The target is a DUF11 domain-containing protein from Sphingorhabdus.

Target sequence: MISKIKYILASAAVFAAMTSAHAASVELNSKIFVEKTTYLPNGTKRTTLEAPKTILPGDNLVFVVNYKNIEAKAANNIIITNPLPNAVNFVETHDGTEIVSVDGGRMWGKLSSLTVRKPDGTYRPALAGDVTHLRWKLNKSIGAGAGGKLIFRGSVK

Starting nanobody, numbered sequentially along the chain: QVQLVESGGGLVQAGGSLRLSCAASGRSIRHYVVAWFRQAPGKEREFVAAVFSYGVTEYADSVKGRFTISRDNAKNTVFLQMNSLKPEDTAVYYCAATRSSDDWDSSKEYDYWGQGTQVTVSS

A model of the two together, with the target as the first chain:
Amino acid sequence: MISKIKYILASAAVFAAMTSAHAASVELNSKIFVEKTTYLPNGTKRTTLEAPKTILPGDNLVFVVNYKNIEAKAANNIIITNPLPNAVNFVETHDGTEIVSVDGGRMWGKLSSLTVRKPDGTYRPALAGDVTHLRWKLNKSIGAGAGGKLIFRGSVK
Amino acid sequence: QVQLVESGGGLVQAGGSLRLSCAASGRSIRHYVVAWFRQAPGKEREFVAAVFSYGVTEYADSVKGRFTISRDNAKNTVFLQMNSLKPEDTAVYYCAATRSSDDWDSSKEYDYWGQGTQVTVSS
């Protein structure tokens, strides 16, 4: 299987759809980093983030979704949805406030509450590798010009 | 509750370097945004740098390329390496921490603050 991540060298953009009762008012800008771990002479583990050049199976990735309210007034009830690239296993988010989909964005919930239909028609608990989308429901008003970051980890399949 | 203690400030000549430390206690800062702010006499406290989960960083434009923020979660400590120091870098430097990554360059978003450490850059 060809990794689609190898083709995102000039910029990494993850498009997210805002689904709220109001018109879209939040701009999204996304970046992807490769997490590199090295060991210092004293045995200490050092982890750094690097721009992706070549991404291999098993590599750890850090995704940063920057959001900004570009309207002149506060934005409320903001929902940010981030599709996960097919070649990436979800690992964790910064604070665990997300809900996920394992079926292409049709049903949403905490990963622990979801199931996946197997080919034989039976069900199994969903695993992080089944995640197709992440979603954050921002519980606060986002002032004009204000923004923030949504940060999550993945690994390359 | 998180307690933050800064150290490593001092007097240095222009062009020199200093390394500030922000030692945290009470809780692990692994999932906190930790930032440095600075305040010169007569000025408002201004953002310098922040480190997020997984080593994601942000810098004020005035310090990009000269300052490096990093964290060591095993030591529960955040560092600010300051190189190529200029007289305008003279200020009290404060470490701050919060769980939210919203408005990370605004001092109002931070829940916990240290007492500050003085940095003085002579020409």

All structures and binding outcomes here are computed predictions, not measurements.

What happens when the binder's phenylalanine 52, in CDR2, changes to valine? Predicted affinity falls sharply. Phe52 lies against the target's Lys149 and Ile151, and with valine the nanobody cannot be placed reliably. Valine is also hydrophobic, but probably too short to cover that surface. The starting design remains the baseline, the best design so far, on which each step builds.

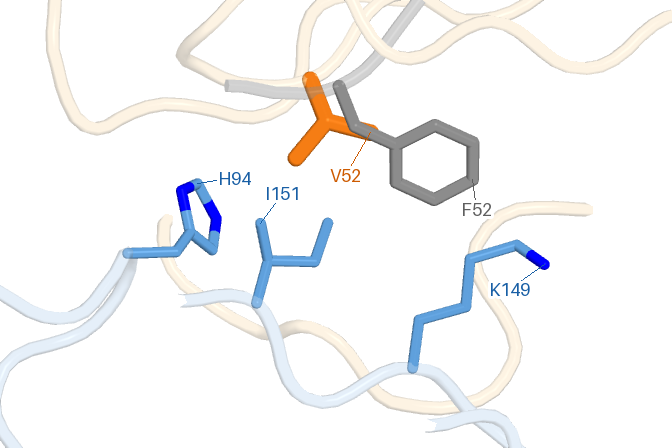
Phenylalanine 52 to valine, with the old side chain in gray, the new one in orange, and target His94, Lys149 and Ile151 in blue. In every panel, a dashed line is a polar contact in that particular model; the text counts only contacts that most of the models share.

How does the binder fare with a change of aspartate 103 to tryptophan, in CDR3? It underperforms in silico, and the change is dropped. Tryptophan keeps the contact with target Ala146 and the backbone-to-backbone hydrogen bond with target Gly147. The bond from the aspartate side chain to Gly147 disappears, however, and the large ring finds no new partner to compensate.

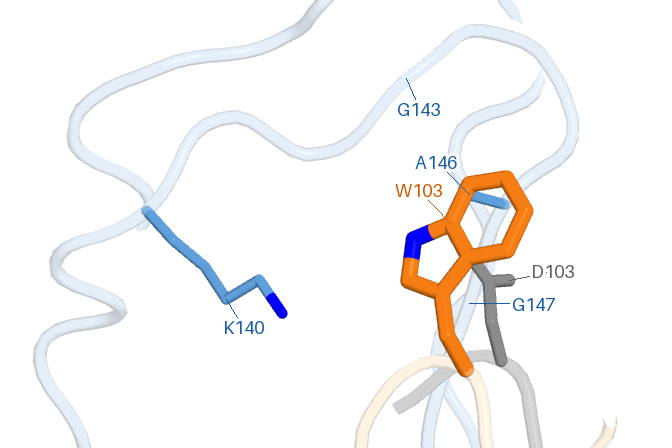
Aspartate 103 to tryptophan, beside target Lys140, Ala146 and Gly147.

What follows from changing tyrosine 54 to histidine and valine 56 to proline, both in CDR2? The result is a far poorer predicted binder, so the baseline stands. Tyr54 rests on a broad target patch formed by Val62, Glu92, His94, Ile151, Phe152 and Arg153, while Val56 meets target Val64 and Ile151. The variant has no dependable binding geometry. A smaller, more polar ring or a constrained backbone could each be responsible.

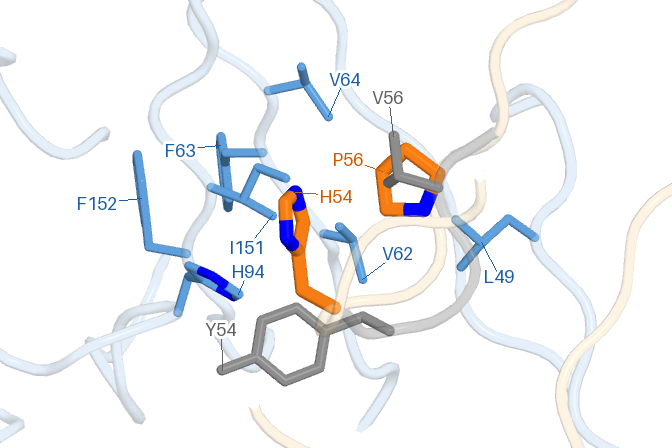
Tyrosine 54 to histidine and valine 56 to proline, overlaid on the baseline pose near target Val62, Val64, His94 and Ile151.

What about changing only valine 56 to glycine? This is predicted to weaken binding greatly, and valine stays. Glycine has no side chain to set against target Val64 and Ile151, and no convincing complex emerges. Lost hydrophobic contact, perhaps with a looser loop, is the likely cost.

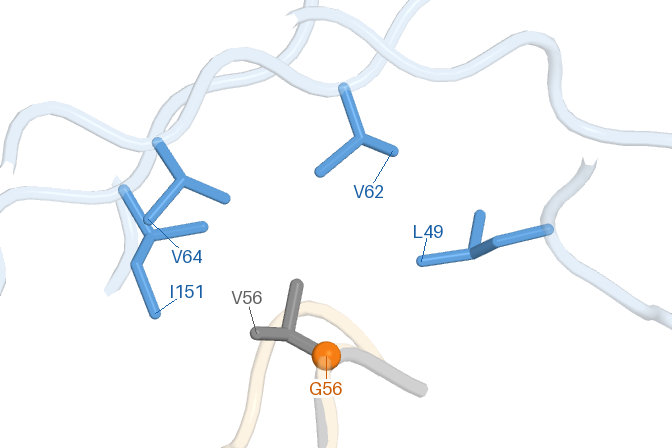
Valine 56 to glycine, overlaid on the baseline pose near target Val64 and Ile151.

What does changing phenylalanine 52 to tyrosine do? Predicted affinity is essentially unchanged, and the baseline keeps Phe52. Tyrosine preserves the contacts with target Lys149 and Ile151 and also reaches His94. Elsewhere, binder Ser53, Tyr54 and Arg99 gain contacts without any net benefit. Set beside the valine result, this suggests that the aromatic ring matters and a hydroxyl is merely tolerated.

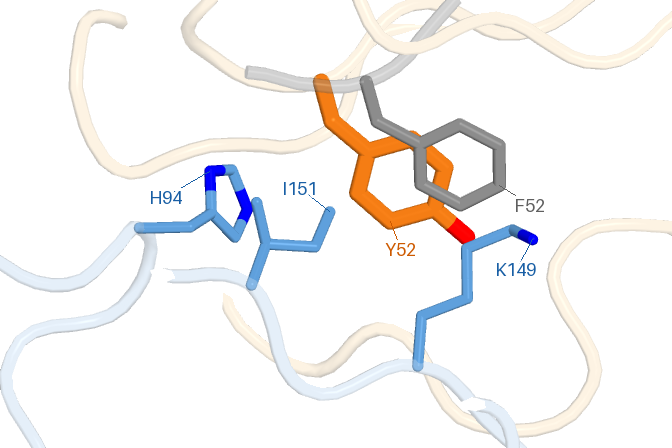
Phenylalanine 52 to tyrosine, with target His94, Lys149 and Ile151.

How do tyrosine 54 to arginine and, in CDR3, arginine 99 to lysine work out together? Predicted affinity falls steeply, and neither is kept. In the baseline, Tyr54 hydrogen-bonds to target Glu92 and Thr93, and the backbone of Arg99 bonds to target His94. The variant's placement is uncertain. Since lysine preserves both charge and backbone, losing the ring at 54 seems the likelier cause, though this step does not separate them.

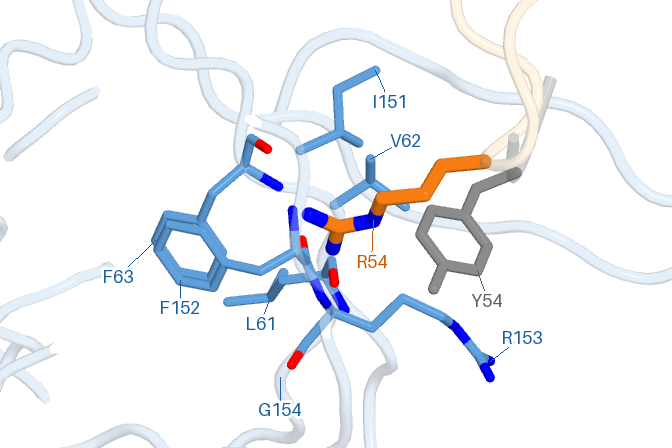
Tyrosine 54 to arginine, overlaid on the baseline pose near target Val62, Ile151, Phe152 and Arg153.

What comes of changing valine 33 to leucine in CDR1 and aspartate 105 to proline in CDR3? The pair is predicted to strengthen binding, and both enter the baseline. Neither original residue touches the target consistently; Leu33 now only grazes target His94, and Pro105 still has no lasting partner.

Elsewhere, binder Ser53 and Arg99 gain hydrogen bonds to target His94 and Asp95, respectively. Against that, binder Asp102 loses its salt bridge to target Lys140, and binder Arg30 comes near the target's similarly charged Arg153. These contacts do not clearly explain the gain, which may reflect loop shape and cannot be assigned to either change.

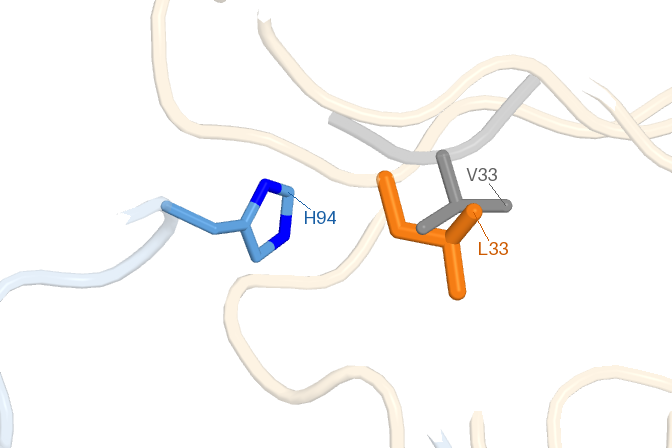
Valine 33 to leucine, near target His94.

What if phenylalanine 52 to tyrosine is combined with its CDR2 neighbor, serine 53 to phenylalanine? The variant underperforms badly in silico and is set aside. Tyr52 again adds contact with target His94. Phe53 loses serine's side-chain hydrogen bond to that histidine and spreads over target Glu92, Thr93, Ile151 and Phe152, while binder Tyr54 loses its hold on Ile151 and Phe152. Tyr52 alone is neutral on the earlier baseline, so competition between the rings at 53 and 54 is a plausible explanation.

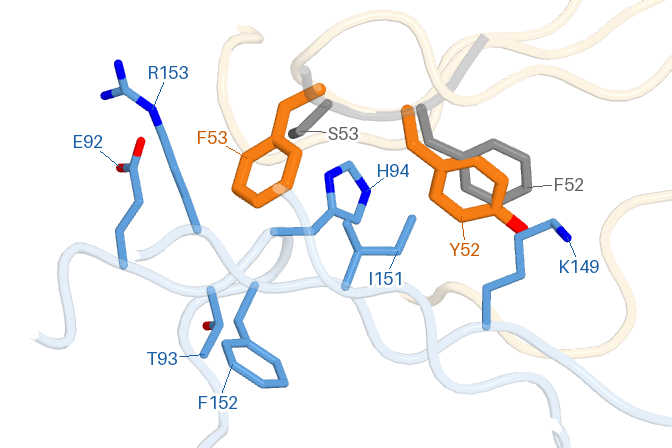
Phenylalanine 52 to tyrosine and serine 53 to phenylalanine, among target Glu92, His94, Lys149, Ile151 and Phe152.

What is the effect of changing tyrosine 54 to phenylalanine? Predicted affinity rises, and Phe54 joins the baseline. The ring touches the same target residues, but the hydrogen bonds to Glu92 and the Thr93 backbone are gone. A hydroxyl must shed water to enter an interface, and here its bonds may not repay that cost.

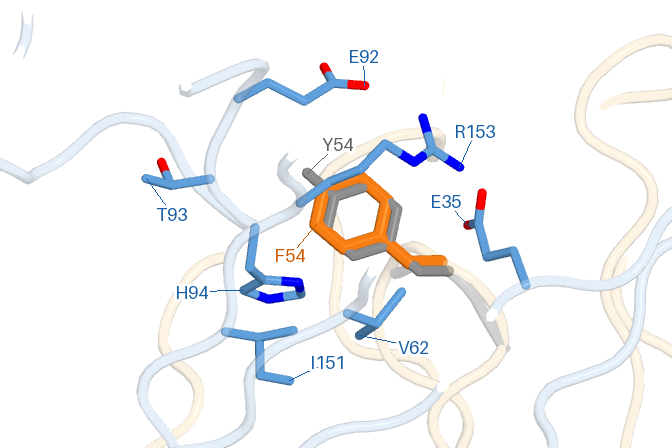
Tyrosine 54 to phenylalanine, surrounded by target Val62, Glu92, Thr93, His94, Ile151 and Arg153.

How does the design respond to histidine 31 to leucine, in CDR1, plus phenylalanine 54 to tryptophan? It becomes a much poorer predicted binder, and both changes are discarded. His31 leans on target His94 and hydrogen-bonds to its backbone, which a leucine side chain cannot do. Tryptophan may also be too bulky for the site Phe54 occupies. With no trustworthy model of the complex, either explanation remains possible.

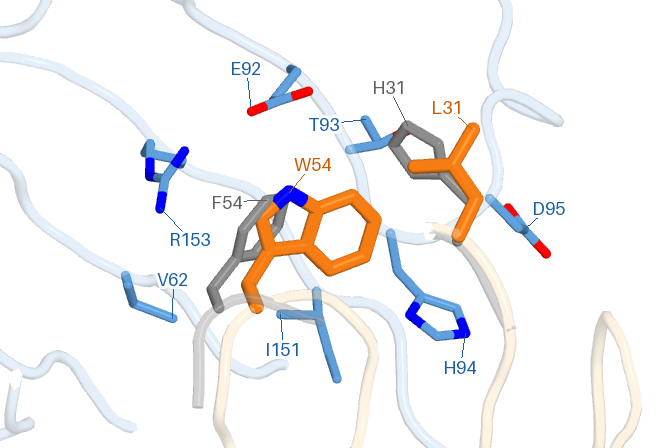
Histidine 31 to leucine and phenylalanine 54 to tryptophan, overlaid on the baseline pose near target Val62, His94, Asp95 and Ile151.

And phenylalanine 54 to arginine with aspartate 103 to valine? Together they are predicted to diminish binding severely, leaving the baseline as it is. No bound arrangement is well supported. Arginine replaces the ring with a positive charge near target Arg153, and valine might disturb the backbone bond from position 103 to target Gly147. Both variants carrying Arg54 fare very poorly, but neither tests it alone.

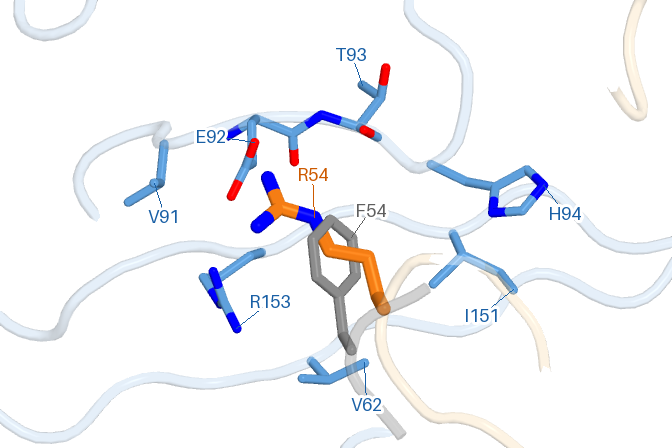
Phenylalanine 54 to arginine, overlaid on the baseline pose near target Glu92, His94, Ile151 and Arg153.

Where does changing histidine 31 to arginine lead? Predicted binding holds about level, and His31 stays. Arginine hydrogen-bonds to the backbone of target Thr93 as well as His94, but gives up histidine's close fit against His94. The gain and loss may roughly cancel.

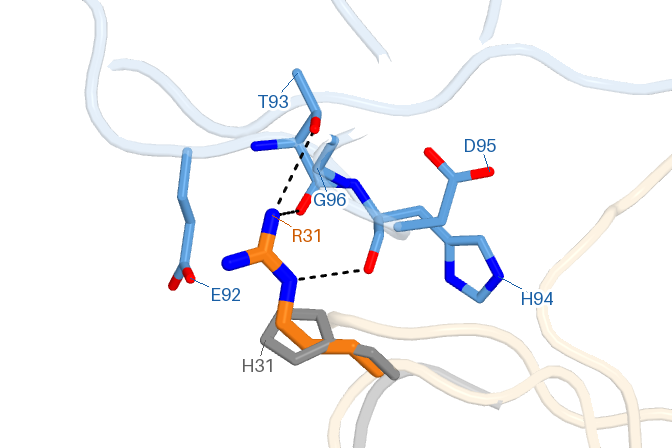
Histidine 31 to arginine, beside target Thr93, His94 and Asp95.

What happens on changing aspartate 103 to proline? Predicted affinity falls, so aspartate is retained. The backbone hydrogen bond to target Gly147 gives way to a faint touch, and a new contact between binder His31 and target Asp95 does not make up for it. Proline lacks an amide hydrogen and restricts the backbone, which probably makes it a poor partner for this target strand.

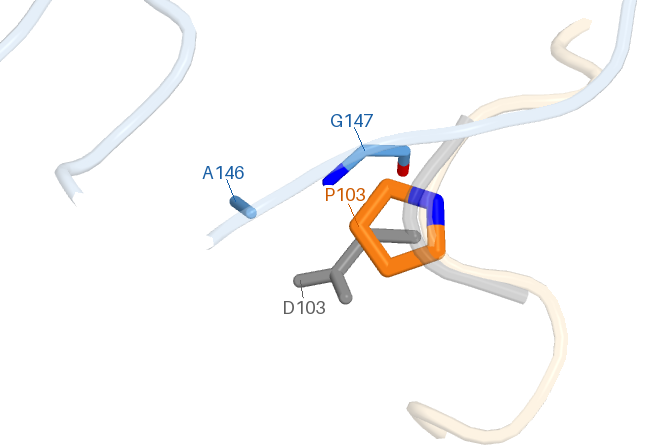
Aspartate 103 to proline, next to target Ala146 and Gly147.

How do arginine 99 to proline and aspartate 102 to glutamine, both in CDR3, perform as a pair? They roughly match the baseline in silico and are not adopted. Pro99 loses arginine's hydrogen bond to the backbone of target Asp95 and only brushes that loop. Gln102 settles against target Lys140, which Asp102 touches only lightly, so opposing effects may be at work.

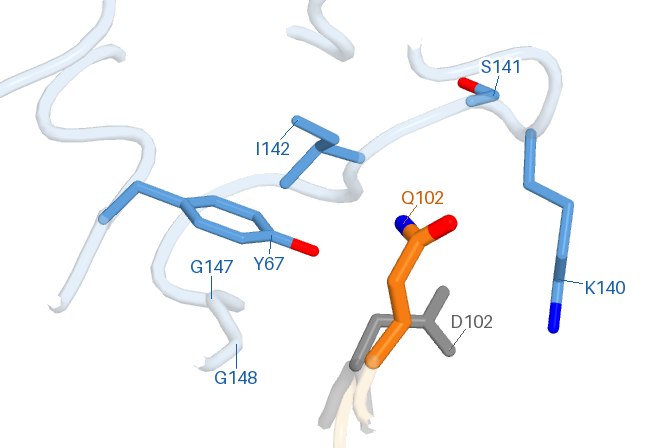
Aspartate 102 to glutamine in the paired variant, with target Tyr67, Lys140 and Ser141.

What does aspartate 102 to glutamine do by itself? It is predicted to boost binding and is carried forward. Aspartate's glancing contacts with target Tyr67, Lys140, Gly147 and Gly148 are replaced by a closer fit against Lys140 and a hydrogen bond to the Ser141 backbone. Binder Ser101 does lose its backbone-to-backbone bond with target Lys149. The longer, neutral side chain seems to reach this target loop better, and comparison with the previous step suggests that Pro99 cancels its benefit.

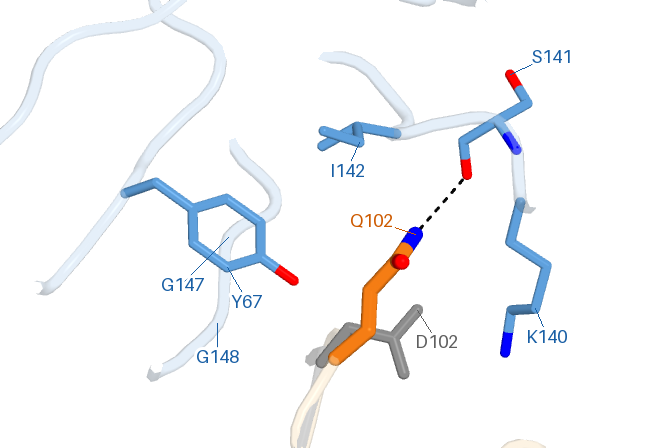
Aspartate 102 to glutamine alone, with target Tyr67, Lys140, Ser141 and Gly147.

The best design overall is a far better predicted binder than the start. It combines valine 33 to leucine, tyrosine 54 to phenylalanine, aspartate 102 to glutamine and aspartate 105 to proline.

Final sequence: QVQLVESGGGLVQAGGSLRLSCAASGRSIRHYLVAWFRQAPGKEREFVAAVFSFGVTEYADSVKGRFTISRDNAKNTVFLQMNSLKPEDTAVYYCAATRSSQDWPSSKEYDYWGQGTQVTVSS

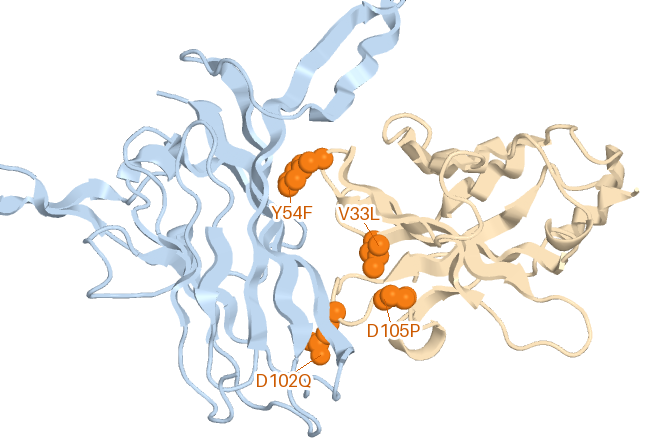
The final complex, with the target in pale blue, the binder in pale orange, and side chains that differ from the start as orange spheres.

Against this target, the predictions favor a hydrophobic CDR2 face over the strands around target Ile151. On the binder, that means an aromatic ring at 52, phenylalanine at 54 and valine at 56, with a small serine at 53 that bonds to target His94 and leaves room for its neighbors.

Polar contacts surround this core in the modelled complex. Binder positions 31 and 99 suit hydrogen-bond donors that reach the target backbone at His94 and Asp95. Binder Glu58, Ser101 and Trp104 engage target Lys149, and binder Glu109 forms a salt bridge with target Lys140, although no step tests these positions. In CDR3, the predictions prefer glutamine at 102 and aspartate at 103, whose backbone pairs with target Gly147. Binder Leu33 and Pro105 are supported only as a pair.

The predictions argue against shrinking the side chains at 52 or 56, and against tryptophan or proline at 103. On the less direct evidence of combined changes, they also disfavor a bulky ring at 53, proline at 99, and histidine, arginine or tryptophan at 54.